Researcher: The target is RNA pyrophosphohydrolase from Planococcaceae: MMVELRKKVLAYITRGDGPDQQLLVYTMKDHPESGVQVPGGTIDRGELLMDALYREIEEETGILKDDLVLIGKLAKNTYFPRHRDRKYERTIFQLEYKGDGPDQWEHTVTGEGKDQGLELEIRWMRLSDIPDLAEKQDMAIDAL

The starting minibinder is: QREEELRQALIELEKLLDSSEFEVSMQEEARALIRKYIPDPEQRAIFEGYFPPEGRPLSLLAFTRAVANLEEAFMRALKEAEAQ

Folding the sequences together gives this model.
Amino acid sequence: MMVELRKKVLAYITRGDGPDQQLLVYTMKDHPESGVQVPGGTIDRGELLMDALYREIEEETGILKDDLVLIGKLAKNTYFPRHRDRKYERTIFQLEYKGDGPDQWEHTVTGEGKDQGLELEIRWMRLSDIPDLAEKQDMAIDAL
Amino acid sequence: QREEELRQALIELEKLLDSSEFEVSMQEEARALIRKYIPDPEQRAIFEGYFPPEGRPLSLLAFTRAVANLEEAFMRALKEAEAQ
């Protein structure tokens, strides 16, 4: 039995500095059992890593590339989701937010993916308040 | 053609971003890509400016930032070539 590989990007979008630094997270409005998450998703076949990163951020949050400053790659790690014969290879980037948007908003996922139409509740959380994230998405939090 | 060369450069840069390990030699690989795909010396100097002087190592975070900035510069050059 072969394990299916999926390549993913995750975005640690931050604002503020020092002890006040915050991370952008979301929950699924109608599916709170899915937990707290960061923006990200599957890299499409033939798609560049950086294009996937900015595409997923815009689709899931509405934040445009012009409101972000890339800080760099924090990590590349492996995650095995429960109850599936899959392996996620996740590349995690840090970006700083330089926009003037609200502290909390709702966004309907755009694009042509499986998550299109899901309603997300998006907010900034202080790093000290971040819970365990879904699917171990917090594995690189210590690298911030 | 110029467009295809720039696309190939992006593919090679993506391999550097996708690497599981950082080695100082990878900075020289990035410089070699600039020399390979950017023929104009003035433009080379601009692209090489994303890296410190030769021989100074970057941290992993700084290196990946420099490579990502270089990738964005190549993407911009590709879009300009496609518009012509």

Modeller: All structures and binding effects here are computed predictions, not experimental findings.

Researcher: True or false: the binder variant D18E+E71D would outperform the starting design, our reference.

Modeller: False, it is predicted to underperform. In the reference, Asp18 on binder helix 1 forms salt bridges with target Lys7 and Lys76, while Glu71 on helix 4 rests against target Met50. Both edits keep the charge but change its reach. The variant has no reliable pose, and neither edit can be singled out.

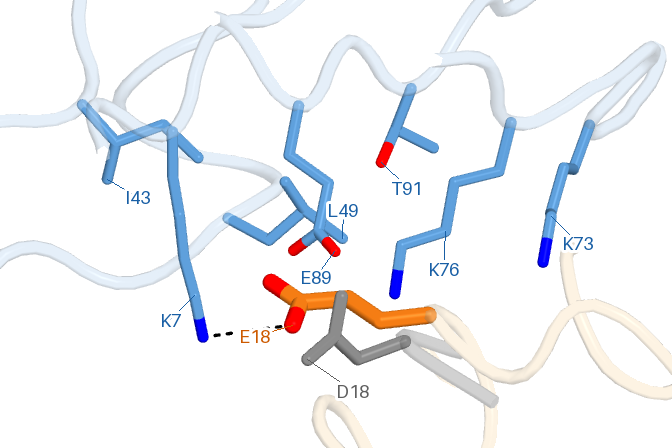
D18E near target Lys7, Lys76 and Glu89, with the old side chain gray, the new one orange and target residues blue. Dashes in these pictures mark polar contacts in a single prediction; the text goes by what most predictions agree on, which may be fewer bonds.

Researcher: Evaluate the effect of L10M+E71D on affinity.

Modeller: Predicted affinity decreases. Leu10, on binder helix 1, lies against target Leu48, and methionine is a more flexible substitute. E71D appears again, which makes it a suspect, but it has company both times and the new contacts are uncertain.

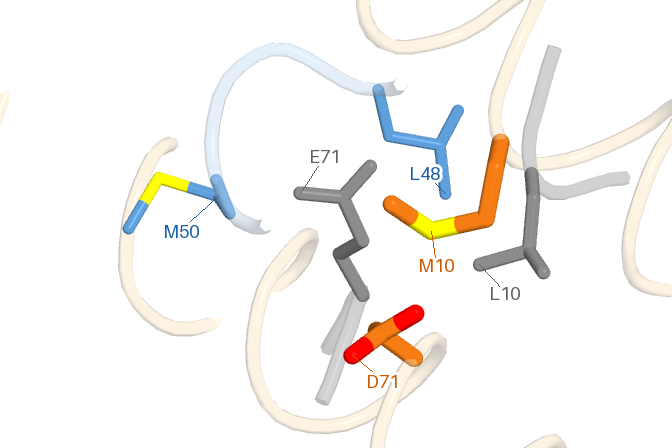
L10M+E71D overlaid on the reference pose, with target Leu48 and Met50.

Researcher: True or false: L17I+R65M would boost affinity.

Modeller: False; modelled affinity goes down. Binder Leu17 touches target Met50, and its backbone hydrogen-bonds to target Lys73. On helix 4, binder Arg65 leans on target Ile71. Isoleucine branches closer to the backbone and methionine removes a charge. Either might matter, but no dependable pose shows how.

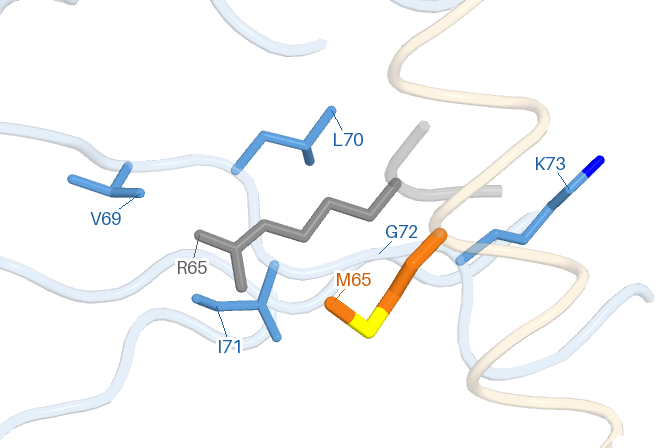
R65M beside target Leu70, Ile71 and Gly72.

Researcher: What's the effect of E14Y on binding?

Modeller: Negative, by prediction. Glu14, on binder helix 1, sits against target Leu48 and Leu49 and hydrogen-bonds to the Leu49 backbone. Tyrosine's placement is uncertain, but its bulky ring probably cannot put an oxygen in the same spot.

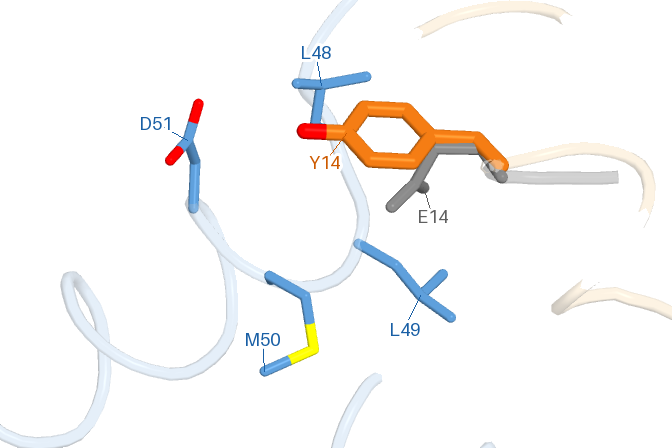
E14Y overlaid on the reference pose, near target Leu48, Leu49 and Met50.

Researcher: True or false: E14D+D18E would bind better than the reference.

Modeller: False, it is expected to bind less well. The binder acid that reaches the target's Leu49 backbone gets shorter, and the one paired with target Lys7 and Lys76 gets longer. Preserving charge seems insufficient, though without a trustworthy pose the cause stays open.

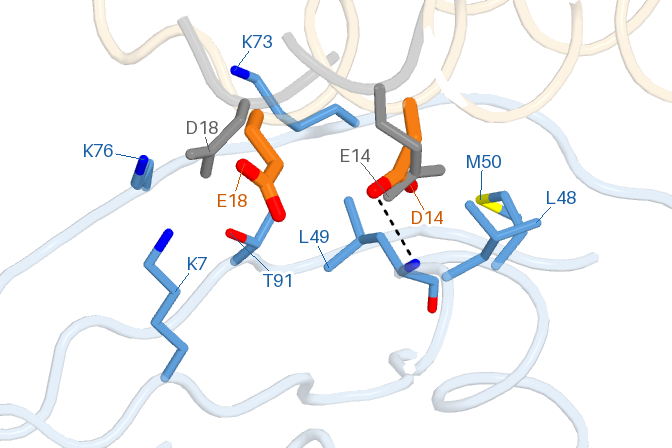
E14D+D18E with target Lys7, Leu48, Leu49 and Lys76.

Researcher: How does M75E affect affinity?

Modeller: Computed affinity decreases. Met75, on binder helix 4, only grazes target Leu48 and Asp51. Glutamate would bring a negative charge near a hydrophobic side chain and another acid. That is a plausible penalty, although the variant cannot be placed with confidence.

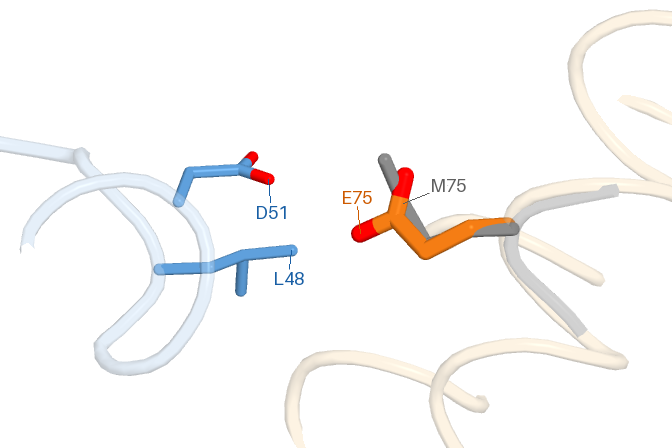
M75E overlaid on the reference pose, beside target Leu48 and Asp51.

Researcher: True or false: T64P would raise affinity.

Modeller: False; predicted affinity falls. Thr64, on binder helix 4, fits against target Lys73 and hydrogen-bonds to its backbone. Proline has no hydroxyl and tends to distort helices, so it probably costs both the bond and the local shape. No convincing pose emerges.

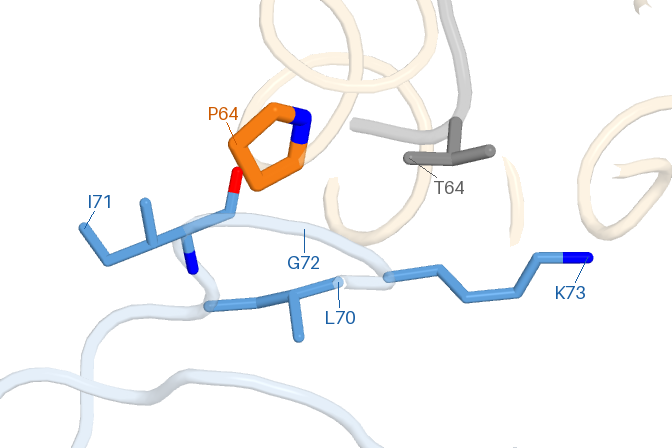
T64P overlaid on the reference pose, with target Ile71, Gly72 and Lys73.

Researcher: What does E14M do to binding?

Modeller: Negative, as modelled. Methionine might suit target Leu48 and Leu49, but it is a poor replacement for the oxygen that bonds to the Leu49 backbone. The pose is unresolved, yet the result suggests binder position 14 needs more than hydrophobic contact.

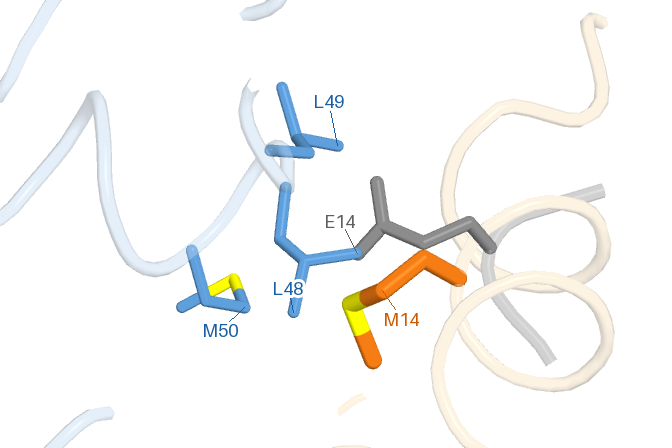
E14M near target Leu48, Leu49 and Met50.

Researcher: True or false: L61F+E72A would outperform the reference.

Modeller: False, it is predicted to fall short. On binder helix 4, Leu61 covers target Gly72, and Glu72 forms a salt bridge with target Lys65. Phenylalanine may crowd the target's strand, and alanine cannot make that bridge. The new arrangement is uncertain, and the effects cannot be separated.

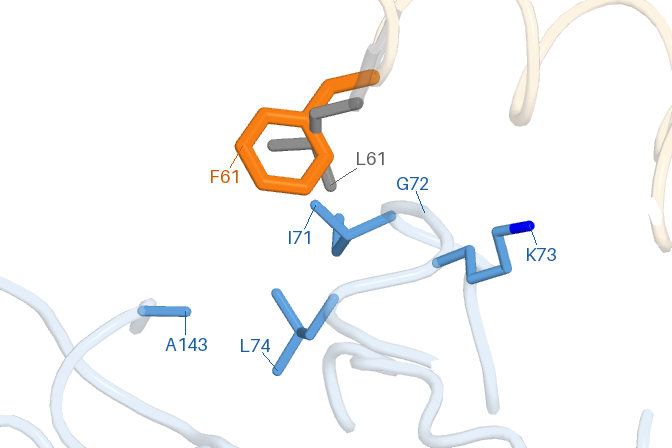
L61F beside target Ile71, Gly72, Lys73 and Leu74.

Researcher: Evaluate what S19A does to affinity.

Modeller: Predicted affinity increases, and this variant becomes the reference. Binder residue 19 lies in a loop and hydrogen-bonds to target Lys73 through its backbone, so alanine keeps the bond. Elsewhere, binder Met75 now settles against target Leu48. A small shift in seating may help, since the local contact does not explain the gain.

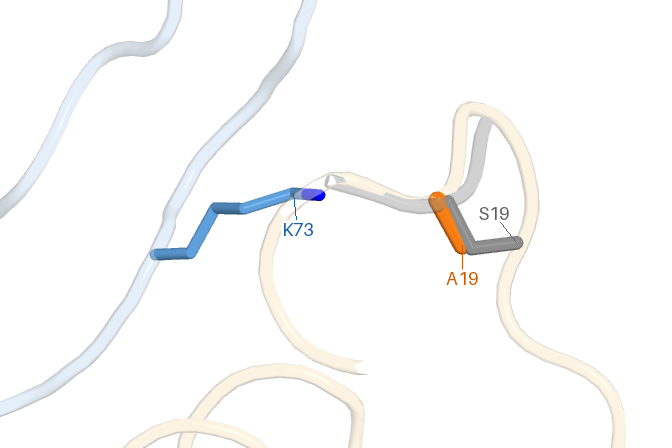
S19A next to target Lys73.

Researcher: True or false: adding T64S would boost affinity.

Modeller: True, modelled affinity goes up sharply, and the reference now carries S19A+T64S. Serine keeps threonine's contact with target Lys73 and the hydrogen bond to its backbone. Binder Leu60 gains contact with Lys73, and binder Arg65 moves its hydrogen bond from the backbone of target Leu70 to that of Ile71. Dropping the methyl while keeping the hydroxyl may let the helix sit better along this strand.

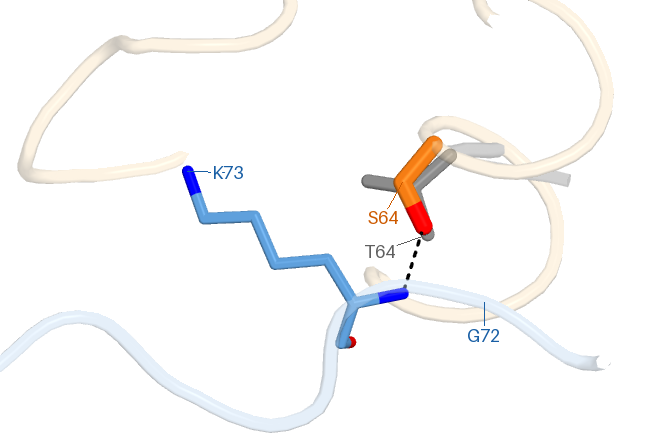
T64S with target Gly72 and Lys73.

Researcher: What's the effect of E14N+E71Q on binding?

Modeller: Positive, by prediction, so both edits join the reference. Binder Asn14 keeps the contact with target Leu48 and the bond to the Leu49 backbone, so that bond apparently needs no charge. Binder Glu71 lies against Leu48 in the outgoing reference, whereas Gln71 only brushes target Leu48 and Met50. Binder residues 14 and 17 lose their packing against Leu49, as does Met75 against Leu48. These losses do not explain the improvement. Removing negative charge near target Asp51 might, but neither edit can take the credit alone.

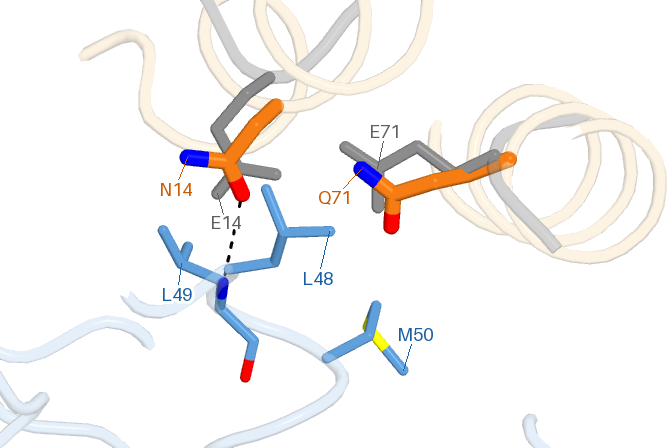
E14N+E71Q near target Leu48, Leu49 and Met50.

Researcher: True or false: the A68K variant would beat this reference.

Modeller: False, it is predicted to bind far less well. Ala68, on binder helix 4, is tucked against target Met50. A long, charged lysine probably fits poorly in that hydrophobic spot, and the variant has no reliable pose.

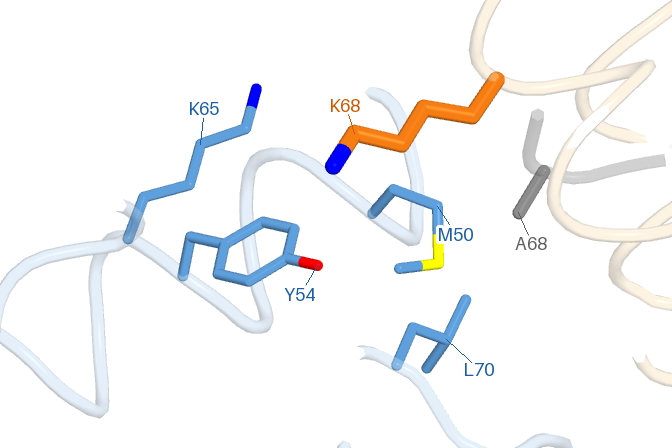
A68K among target Met50, Tyr54, Lys65 and Leu70.

Researcher: Evaluate the effect of S64F+A68L on affinity.

Modeller: Computed affinity decreases steeply. Binder Phe64 still touches target Lys73 but loses the hydrogen bond, and binder Leu68 meets target Leu70 and Gly72 instead of Met50. Although binder Gln71 gains contact with Met50, binder Leu60 and Leu61 lose their hold on the strand from Ile71 to Lys73. Together, the larger side chains seem to lever the helix away.

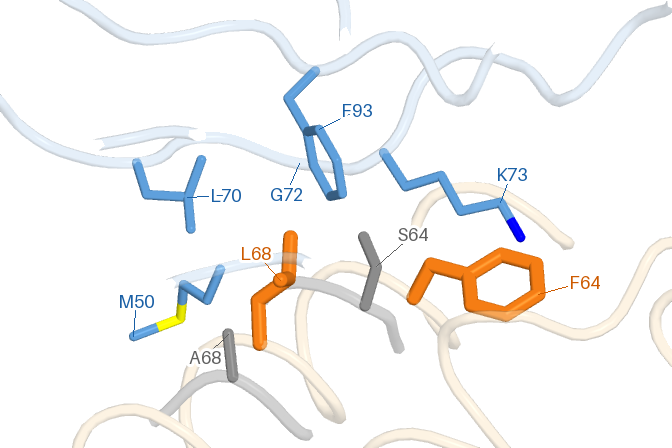
S64F+A68L with target Met50, Leu70, Gly72 and Lys73.

Researcher: True or false: L60V would improve affinity.

Modeller: False; predicted affinity stays about level, and the reference is unchanged. Leu60, on binder helix 4, rests on target Lys73, which the shorter valine hardly reaches. That contact appears to contribute little.

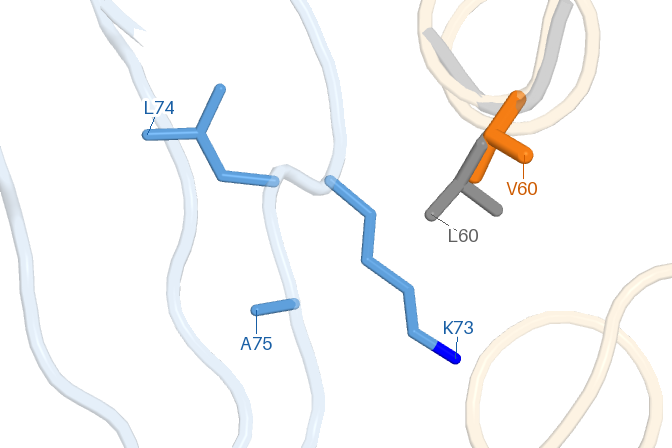
L60V beside target Lys73, Leu74 and Ala75.

Researcher: How does L60Q+L61V affect binding?

Modeller: Neutral, as modelled, so neither edit is kept. Binder Gln60 maintains contact with target Lys73 and adds a hydrogen bond to the target's Leu74 backbone. Binder Val61 keeps leucine's contacts with target Ile71 and Gly72 and also reaches Leu74. The extra contacts bring no clear benefit, perhaps because the new bond only replaces one to water.

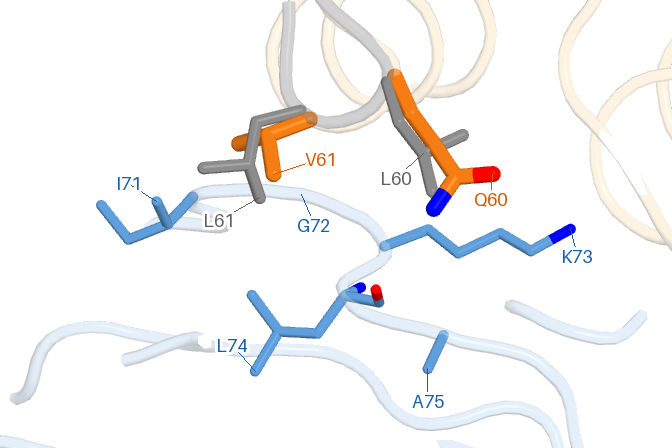
L60Q+L61V along target Ile71, Gly72, Lys73 and Leu74.

Researcher: Which design is best overall?

Modeller: The one carrying E14N+S19A+T64S+E71Q, which is predicted to bind far better than the start and has a confidently modelled interface: QREEELRQALIELNKLLDASEFEVSMQEEARALIRKYIPDPEQRAIFEGYFPPEGRPLSLLAFSRAVANLQEAFMRALKEAEAQ

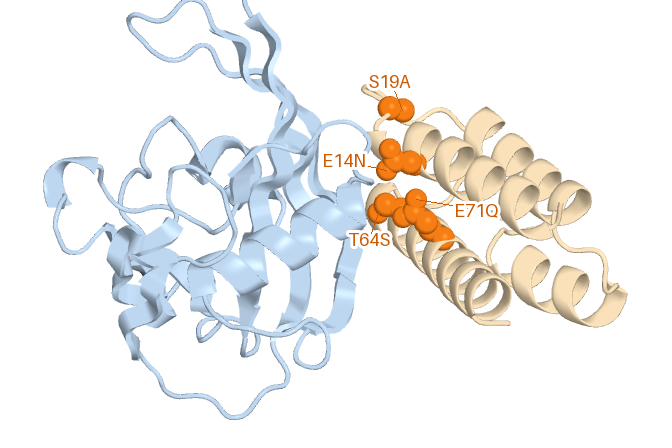
The whole final complex, with the target pale blue, the binder pale orange and the side chains changed by E14N+S19A+T64S+E71Q as orange spheres.

Researcher: What does this target want from a binder?

Modeller: The predictions favor a close fit along the target's Ile71 to Lys73 strand and over its hydrophobic Leu48, Leu49 and Met50. On binder helix 4, that means a small hydroxyl side chain at 64, with serine preferred, and a small nonpolar one at 68. Leu61 and Arg65 also line the strand, though positions 60 and 61 tolerate some change.

On binder helix 1, they favor a polar side chain at 14 that reaches the target's Leu49 backbone, as asparagine does in the design with Gln71. Alanine is preferred to serine in the loop at 19. The best design retains Leu17 against target Met50, Asp18 paired with target Lys7 and Lys76, and Glu72 paired with target Lys65, although no variant tests these individually.

The predictions argue against proline at binder position 64, lysine at 68, added bulk at both together, tyrosine or methionine at 14, and glutamate at 75. They also disfavor every variant here that exchanges aspartate and glutamate, so matching the charge is no guarantee of a fit.